# Reading a Strand-and-Loop Surface: Notes on a Minibinder for a CarD Family Regulator

A single tyrosine gave this site its character. It sat on a strand of the target among valine, leucine and methionine, offering a binder a broad aromatic face with a polar hydroxyl at its tip. The protein carrying it was a CarD family transcriptional regulator from a Myxococcales bacterium, and the binder was a small helical protein of 91 residues. The structures and binding calls below were all predicted by computer; nothing was measured.

Target sequence: MVVTFEVGDKAYVPNHGVGIVKEIKSVDLGGQEYRMYVIKILDNGLTYSVPVDGVGANGIREVIPMSAVEKVYEVLRDKDTPADKQTWNRRYREYMNKIKTGDPLEVAAVLRELARLKAEKTLSFGERKMYDQAHSLIVQELAVAKDVDEQIIKDEIEAIFTT

Starting binder sequence: MSKEELKKKLRKVKEGLVSFFQHNVISIEAMEEINNIVKKIKEELKKLGDTREVSEEDVAKALQALKDKGLTFEDIKEEYKELLKAIEKEE

Here is the predicted structure of the unmutated complex.
């Protein structure tokens, strides 16, 4: 079943976070018309165009339901997965691919691993940027899914990683 | 570069841009840039005798080729810039 959005709906946009559909419009590309969602990202106000027919294949999806939130927390709390011994360059590519998928469990796993690393050392610029991106994406989605302020989610995640 | 070779390369760039447009989240600026390039390519292909629209099969093949080679939007734009130089030299 193809997921469709209406104006005013919230959508998860991979790499960018939760946005709101502001408009559905036709765009002429080389003499052919394509239908597009115009989505404004709640966090930074930037606007993106998303093809109506590409939803799903490009990782755009509904915000997860409340029933799925606990599984995200389970991933964040997981202390049994062994530390990844790969080089940073290989891990960086792996983590970027996981964030690009838009799968909340994959993004949560990336955030967890970077939080473990942050506890052991000062993160490099690249590591910190990726940590902040994964953190922001999870905070945005959980806040919308649970219908609470982002600060509440930030505090919960902080508590998870400091215990 | 021959007329036939130029036509083939312009066609591939057009198909790649349409595929990228249909399968990615793009900024408003990038969307406008893609639209401008596709319009220019359409005009050049018409001069070369190719008025064929981009089919769903063309898009699917282009999408797979982009994935196989790991090509980005910037890579496609660079190819277009090289083709544009060839077009300008012939004028």
């Amino acid at each position: 079943m193809v997921v469709t959005f209406e104006v005013g709906d919230k959508a998860y946009v991979p790499n960018h976070g939760v946005g709101i559909v502001k408009e559905i419009k036709s765009v002429d590309l080389g003499g052919q018309e394509y239908r597009m969602y115009v989505i404004k990202i709640l966090d930074n106000g930037l606007t993106y165009s998303v093809p109506v027919d590409g939803v799903g294949a490009n990782g755009i999806r509904e915000v997860i339901p409340m029933s799925a939130v606990e599984k995200v927390y389970e991933v964040l709390r997981d202390k049994d997965t062994p530390a990844d011994k790969q080089t940073w360059n290989r891990r960086y590519r792996e983590y970027m691919n996981k964030i690009k998928t838009g799968d909340p469990l994959e993004v949560a796993a990336v955030l967890r691993e970077l939080a473990r690393l942050k506890a052991e050392k000062t993160l490099s610029f690249g590591e910190r940027k990726m940590y902040d991106q994964a953190h922001s994406l999870i905070v945005q989605e959980l806040a919308v899914a649970k219908d609470v302020d982002e600060q509440i989610i930030k505090d919960e995640i902080e508590a998870i990683f400091t215990t | 570069m021959s007329k036939e070779e130029l036509k083939k390369k312009l066609r591939k760039v057009k198909e790649g841009l349409v595929s990228f447009f249909q399968h990615n989240v793009i900024s408003i600026e990038a969307m406008e840039e893609i639209n401008n390039i596709v319009k220019k390519i359409k005009e050049e292909l018409k001069k070369l005798g190719d008025t064929r629209e981009v089919s769903e099969e063309d898009v699917a093949k282009a999408l797979q080729a982009l994935k196989d080679k790991g090509l980005t939007f910037e890579d496609i734009k660079e190819e277009y810039k090289e083709l544009l130089k060839a077009i300008e030299k012939e004028e």

The tyrosine was the target's Y34. Around it lay the target's V27, L29 and M36, and further along the strands came V13, T47, Y48, S49 and V50. The target's G30 and G31 formed a loop at one edge.

In the starting model, two binder helices and the loop joining them covered this surface. From helix 1, the binder's F21 reached target V27, L29, Y34 and M36. From the connecting loop, the binder's V25 sat among target V13, Y48, V50 and I60, while the backbone of the binder's I26 hydrogen-bonded to the backbone of target S49. Helix 2 added the binder's M31, N35 and V38. After helix 2, a second loop brought the binder's E53 and V54 towards target Q32.

## Helix 2 and the loop that follows it

The first design combined K12R on helix 1, N35E on helix 2 and E78K on helix 4. K12R, N35E and K78 binding outlook: likely positive, a plain predicted gain over the start. Only position 35 met the target. There, the binder's N35 had rested against target L29, and E35 lay against target V27 instead. Positions 12 and 78 had no steady target contact before or after. The contacts did not explain the gain, and the three mutations could not be separated. All three were carried forward as the running best.

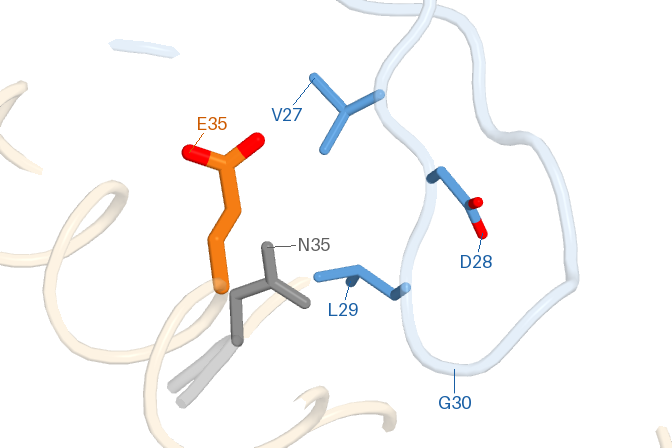
Close-up of N35E on the binder, with target residues V27, D28, L29 and G30; the old side chain is gray, the new one orange and the target blue. Dashes in these pictures mark polar contacts in a single prediction; the text goes by what most predictions agree on, which may be fewer bonds.

The next design made one mutation in the loop after helix 2, V54T. Scored V54T. Verdict: neutral, with predicted binding about the same. The backbone of the binder's V54 had hydrogen-bonded to target Q32, and with T54 that contact was no longer steady. Valine and threonine are close in size, which may be why the exchange cost so little. The running best kept V54.

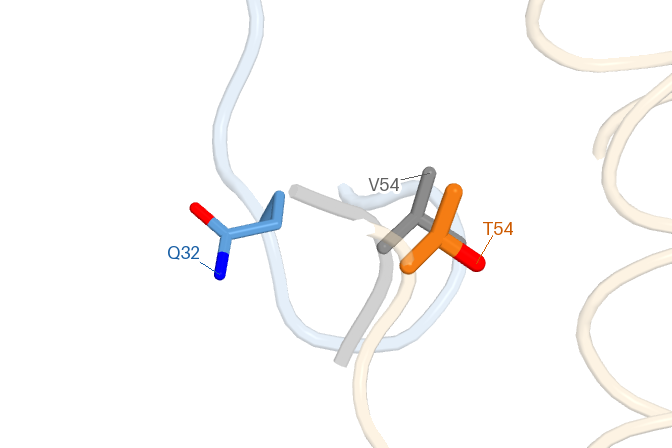
Close-up of V54T on the binder, with target residue Q32.

## The connecting loop

Two mutations came next: S27P in the loop between helices 1 and 2, and K42Q towards the end of helix 2. As far as binding the target goes, S27P with K42Q was predicted to be beneficial, and by a large margin. The binder's S27 had already lain against target Y48, and P27 stayed there. Proline offers a tyrosine ring a more nonpolar surface than serine does, a plausible contribution to the gain. At position 42, a light touch on target G31 became a light touch on target G30. The binder's M31 also gained contact with target V27. Neither mutation was tested alone, so the credit stayed shared. Both joined the running best.

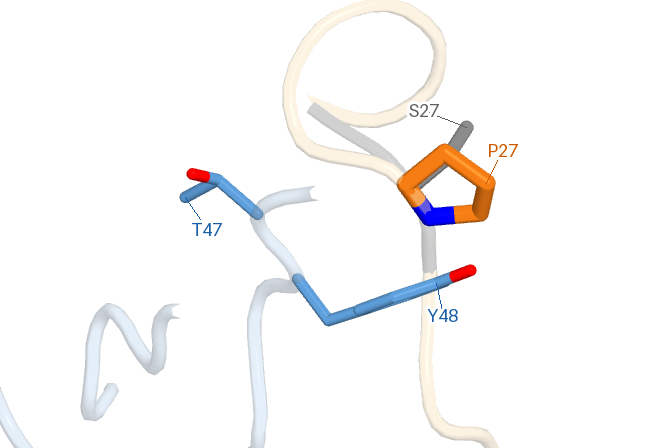
Close-up of S27P on the binder, with target residues T47 and Y48.

The following design paired Q22L on helix 1 with I26L in the connecting loop. Q22L with I26L: predicted binding held steady versus the running best. The binder's Q22 had rested against target Y34, and L22 did the same. At position 26, the backbone hydrogen bond to the backbone of target S49 survived the change. Leucine and isoleucine are both nonpolar and equal in size, which probably made that exchange an easy one. A few neighboring contacts appeared, including the binder's V18 against target L29, without a predicted benefit. The running best kept Q22 and I26.

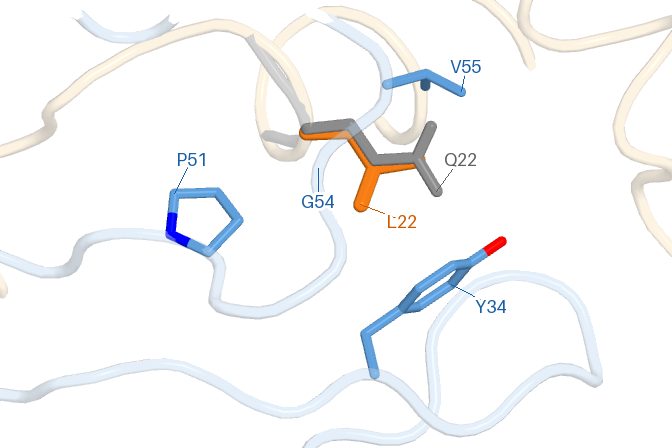
Close-up of Q22L on the binder, with target residues Y34, P51, G54 and V55.

Position 26 was then changed by itself, to an aromatic residue: I26Y. Taken alone, the I26Y variant may well bind the target far less tightly than the running best. The backbone hydrogen bond to target S49 was still modelled, so its loss could not be the cause. What disappeared was the contact of the binder's M31 with target V27 and L29. Tyrosine is much bulkier than isoleucine, and its size may have disturbed the packing nearby. I26 was retained.

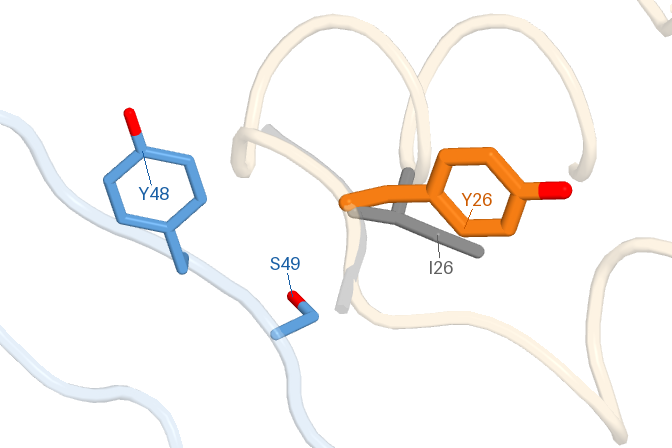
Close-up of I26Y on the binder, with target residues Y48 and S49.

One residue earlier in the same loop came V25Y. The interface predicted for V25Y was likely far worse than that of the running best. The binder's V25 had nestled among target V13, Y48, V50 and I60. Y25 lost V50 but reached target P14, H16 and N58, and its side chain hydrogen-bonded to the backbone of N58. New contacts, even a hydrogen bond, therefore did not bring better predicted binding. The likeliest reason is size, with a large ring taking the place of a compact side chain. V25 remained.

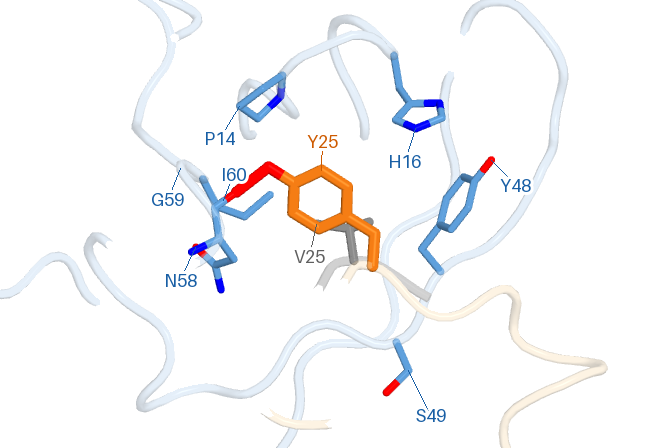
Close-up of V25Y on the binder, with target residues P14, H16, Y48, S49, N58, G59 and I60.

## Helix 1 along the strands

A triple mutant came next: K14I and F21Y on helix 1, with V25P in the connecting loop. K14I, F21Y and V25P binding outlook: likely negative, a plain predicted loss. The binder's K14 had lain against target G30, and I14 made only slight contact there. Y21 kept target V27, L29, Y34 and M36 but lost P51. P25 kept only V13, giving up target Y48, V50 and I60. That loss of nonpolar contact at position 25 may have hurt, but the design could not assign the blame to one mutation. None of the three was kept.

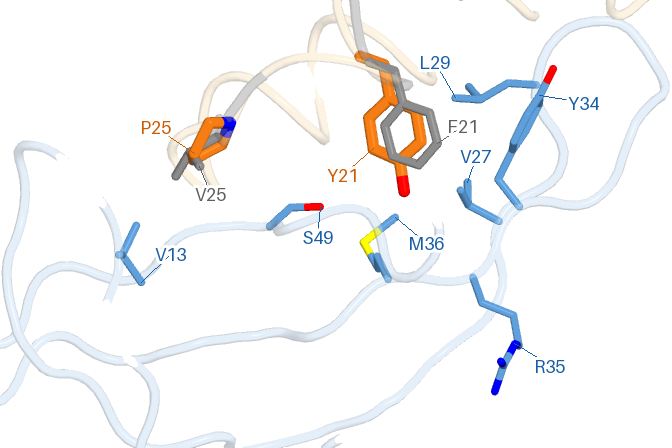
Close-up of F21Y and V25P on the binder, with target residues V13, V27, L29, Y34, R35, M36 and S49.

The next design joined Q22F on helix 1 to I28S at the start of helix 2. Scored Q22F with I28S. Verdict: loss, again a plain one by prediction. F22 stayed against target Y34 and added P51. S28 kept the backbone hydrogen bond to the backbone of target T47, and its side chain made further hydrogen bonds to T47. Meanwhile the binder's V18 lost target Y34. Serine is smaller and more polar than isoleucine, so it may have filled its place less well, though the share owed to Q22F was unknown. The running best kept Q22 and I28.

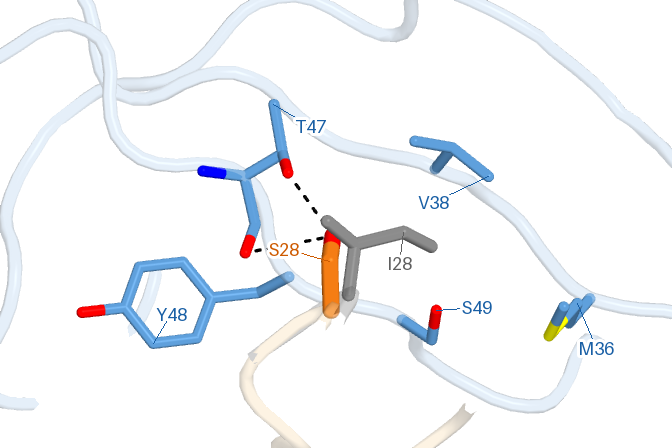
Close-up of I28S on the binder, with target residues M36, V38, T47, Y48 and S49.

K14H on helix 1 was then tried with V54Q in the loop after helix 2. As far as binding the target goes, K14H with V54Q was predicted to be neutral. The side chain of H14 hydrogen-bonded to the backbone of target L29 and still lay against G30. The binder's V54 had lightly touched target G30, Q32 and Y34, whereas Q54 made a backbone hydrogen bond to Q32. Against these additions, the binder's M31 lost target V27. Gains and losses may have offset each other, but the contacts could not settle it. K14 and V54 stayed.

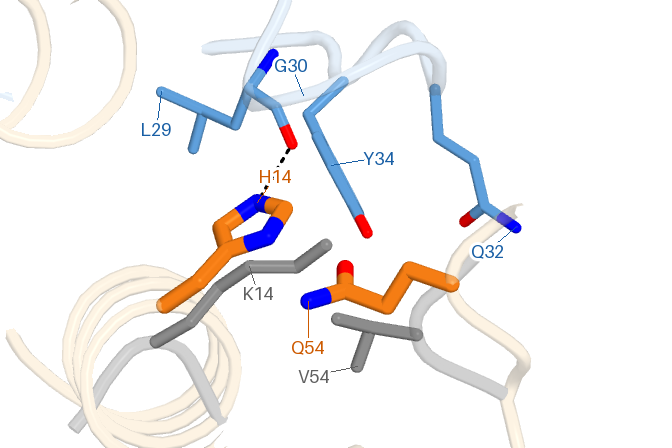
Close-up of K14H and V54Q on the binder, with target residues L29, G30, Q32 and Y34.

A smaller change on helix 1 followed, V18I. V18I: predicted binding held steady versus the running best. The binder's V18 had rested against target Y34, and I18 kept that contact while adding target L29. Both side chains are nonpolar and differ little in size, which fits the flat result. The extra contact brought no visible predicted advantage, and V18 was kept.

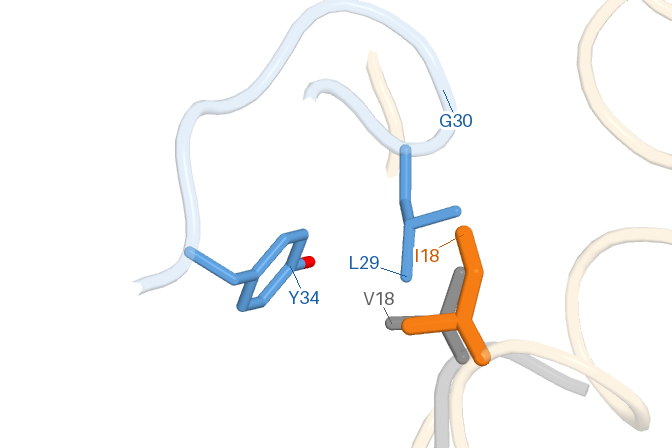
Close-up of V18I on the binder, with target residues L29, G30 and Y34.

F21M tested the large side chain at the middle of the helix 1 contact. Taken alone, the F21M variant may well bind the target as tightly as the running best. The binder's F21 had covered target V27, L29, Y34, M36 and P51. M21 held on to L29, Y34 and M36 but lost V27 and P51. Methionine is also large and nonpolar, so it could plausibly stand in for the ring. Nearby, the binder's M31 lost target V27 and M36, while the binder's V25 gained N58. F21 remained in the running best.

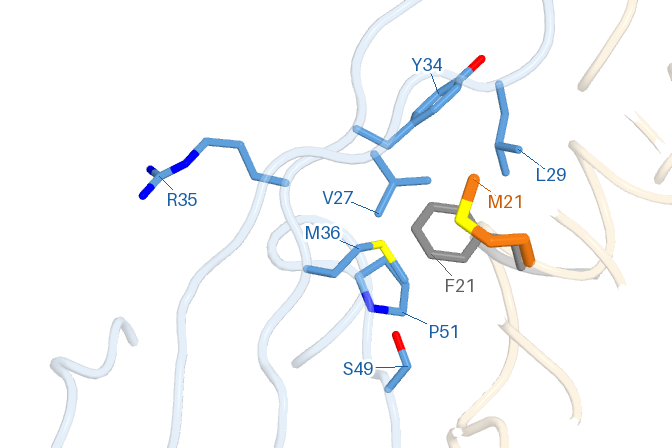
Close-up of F21M on the binder, with target residues V27, L29, Y34, R35, M36, S49 and P51.

## Between the two helices

Back on helix 2, E35K reversed the charge at a position changed earlier. The interface predicted for E35K was likely equal to that of the running best. The binder's E35 had lain against target V27, and K35 did likewise. Since opposite charges gave about the same predicted binding, charge at this position probably mattered little. This also warned against crediting the first design's gain to E35's negative charge. E35 was kept.

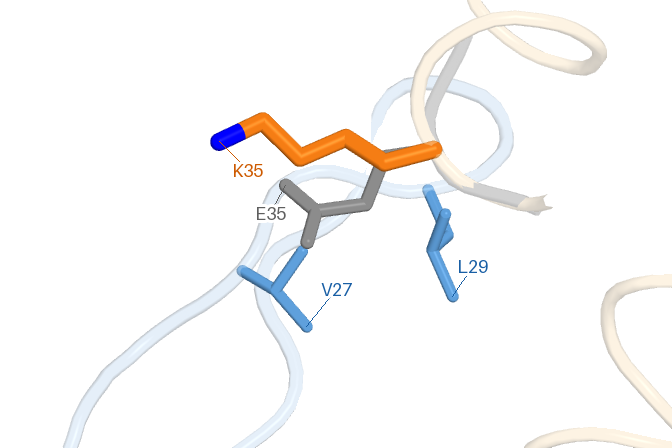
Close-up of E35K on the binder, with target residues V27 and L29.

Three mutations were then combined: F21N on helix 1, N24G in the connecting loop and E53A in the loop after helix 2. F21N, N24G and E53A binding outlook: likely strongly negative, a large predicted loss. The model gave no trustworthy placement for this variant, so its contacts could not be read. In the running best, F21 covered the nonpolar patch around target Y34, N24 lightly touched S49 and P51, and E53 lay against Q32. Replacing a large nonpolar ring with small, polar asparagine was a plausible source of trouble, but the other two changes could not be cleared. All three were dropped.

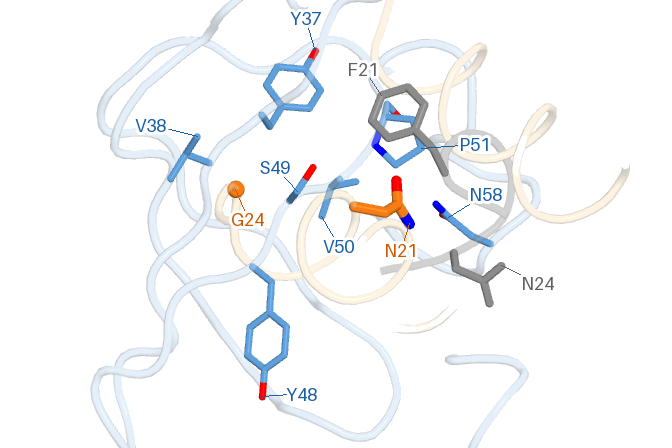
Close-up of F21N and N24G on the binder, laid onto the earlier design's pose, with target residues Y37, V38, Y48, S49, V50, P51 and N58.

I34Y placed an aromatic residue on helix 2. Scored I34Y. Verdict: loss, a plain one by prediction. The binder's I34 had only grazed target L29, and Y34 on the binder made firmer contact with it. Yet the binder's M31 lost target V27, L29 and M36. The bulk of tyrosine may have displaced M31, trading several nonpolar contacts for one. I34 stayed.

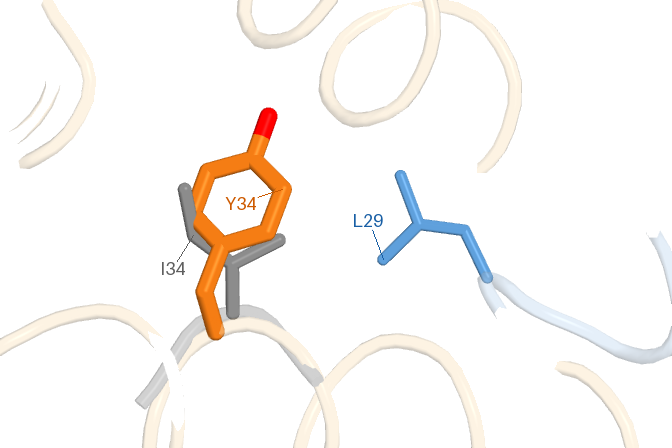
Close-up of I34Y on the binder, with target residue L29.

The next design combined V25F in the connecting loop, Q42G on helix 2 and E53Y in the loop after it. As far as binding the target goes, V25F with Q42G and E53Y was predicted to be detrimental, by a large margin. F25 kept every target contact of V25 and added P14, H16 and N58. G42 lost the light touch on target G30, while Y53 kept Q32 and added G31. Elsewhere, the binder's V18 lost target Y34 and its M31 lost V27. The size of phenylalanine at position 25 was a reasonable suspect, though not an isolated one. The running best was unchanged.

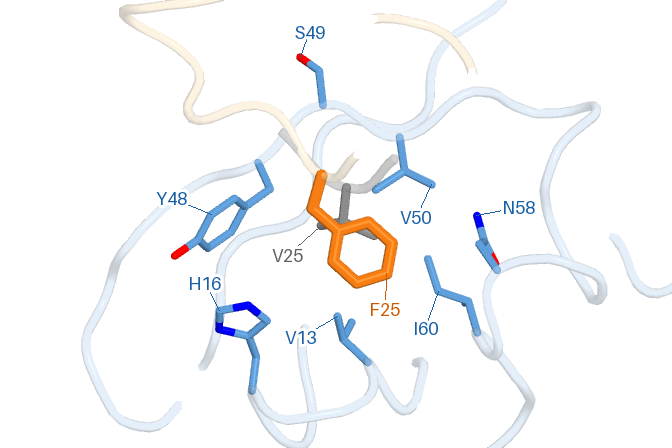
Close-up of V25F on the binder, with target residues V13, H16, Y48, S49, V50, N58 and I60.

## The helix 2 face

M31N and I34V were introduced together on helix 2. M31N with I34V: predicted binding deteriorated sharply versus the running best. The binder's M31 had spanned target V27, L29, M36 and S49. N31 hydrogen-bonded to S49 but lost the other three. V34 lost the faint contact with target L29, and the binder's F21 lost P51. Polar asparagine was probably a poor substitute for methionine beside nonpolar target residues, although I34V may have contributed. Both original residues stayed.

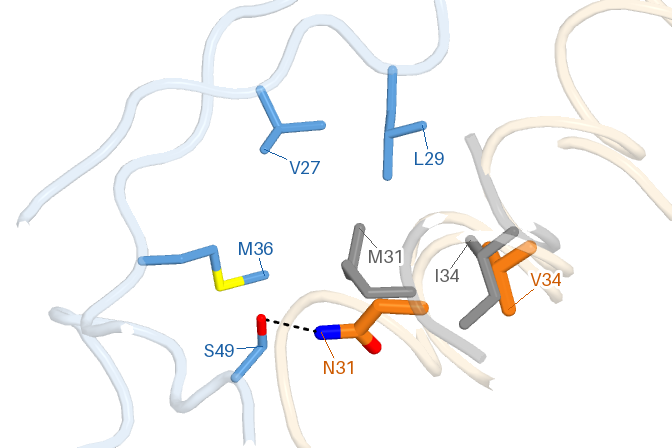
Close-up of M31N and I34V on the binder, with target residues V27, L29, M36 and S49.

Position 31 was revisited with M31F, alongside R11L on helix 1 and I26L in the connecting loop. Taken together, the R11L, I26L and M31F variant may well bind the target as tightly as the running best. F31 kept target V27, M36 and S49 and lost only L29. L26 kept the backbone hydrogen bond to S49, and position 11 had no steady target contact either way. Phenylalanine is large and nonpolar like methionine, which probably helped it to fit. The running best kept R11, I26 and M31.

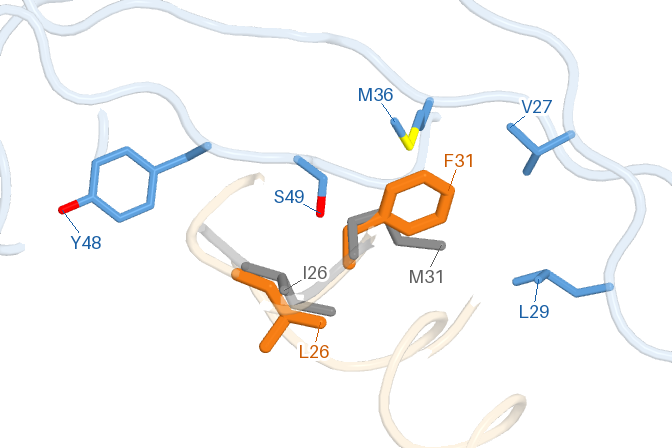
Close-up of M31F and I26L on the binder, with target residues V27, L29, M36, Y48 and S49.

## The G30 edge

K14Q returned to helix 1, where it faces the target's glycine loop. The interface predicted for K14Q was likely better than that of the running best, a plain gain. The binder's K14 had lain against target G30, and Q14 touched it only lightly. Around it, the binder's E53 gained target G31, and V54 gained contact with G30 along with a hydrogen bond between the two backbones. The binder's M31 lost target V27. Glutamine is uncharged, and the nearby loop may have settled closer as a result, but the contacts did not prove it. As a single mutation, K14Q earned the predicted gain by itself, and it was carried forward.

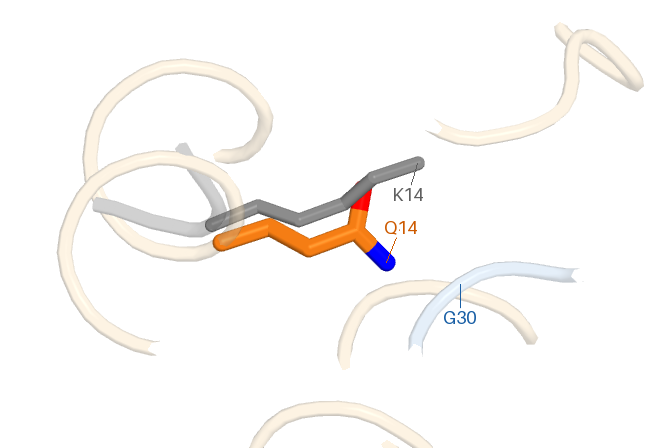
Close-up of K14Q on the binder, with target residue G30.

That design finished as the overall best, with predicted binding far better than the start. It carried K12R, K14Q, S27P, N35E, K42Q and E78K.

Final binder sequence: MSKEELKKKLRRVQEGLVSFFQHNVIPIEAMEEIENIVKKIQEELKKLGDTREVSEEDVAKALQALKDKGLTFEDIKKEYKELLKAIEKEE

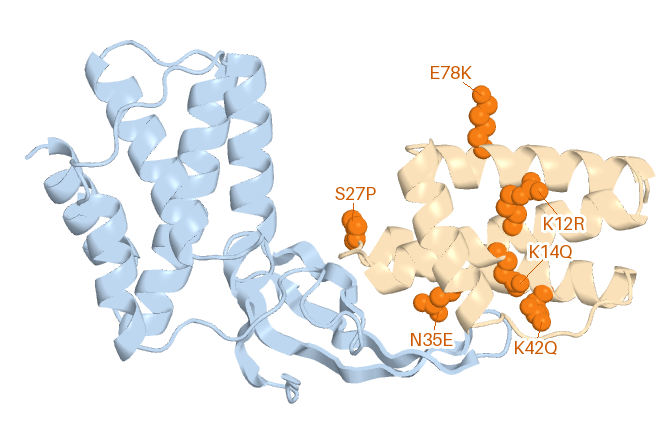
The whole final complex, with the target in pale blue, the binder in pale orange and the side chains that differ from the start shown as orange spheres.

## What this target wants from a binder

The predictions favored a nonpolar core on the two helices. Position 21 should carry a large nonpolar side chain against target L29, Y34 and M36: phenylalanine served, and methionine held level. Tyrosine and asparagine there appeared only in losing combinations. Position 31 likewise favored methionine, with phenylalanine tolerated in a mixed design; asparagine came with a large predicted loss, shared with I34V. Position 18 accepted valine or isoleucine.

The connecting loop called for restraint in size. Valine was the best choice found at position 25, where tyrosine alone was strongly unfavorable and phenylalanine and proline appeared only in losing combinations. Position 26 accepted isoleucine or leucine but not tyrosine. Proline at position 27 suited target Y48, though its gain was shared with K42Q. Isoleucine at 28 and at 34 should be kept: tyrosine at 34 was unfavorable alone, while serine at 28 was tested only alongside Q22F.

At the edges, glutamine at position 14 had the clearest support. Position 35 took glutamate or lysine equally well, and position 54 tolerated threonine. The broad caution is against bulky aromatics at 25, 26 and 34, and against judging a mutation by added contacts alone, since several variants gained contacts while their predicted binding fell.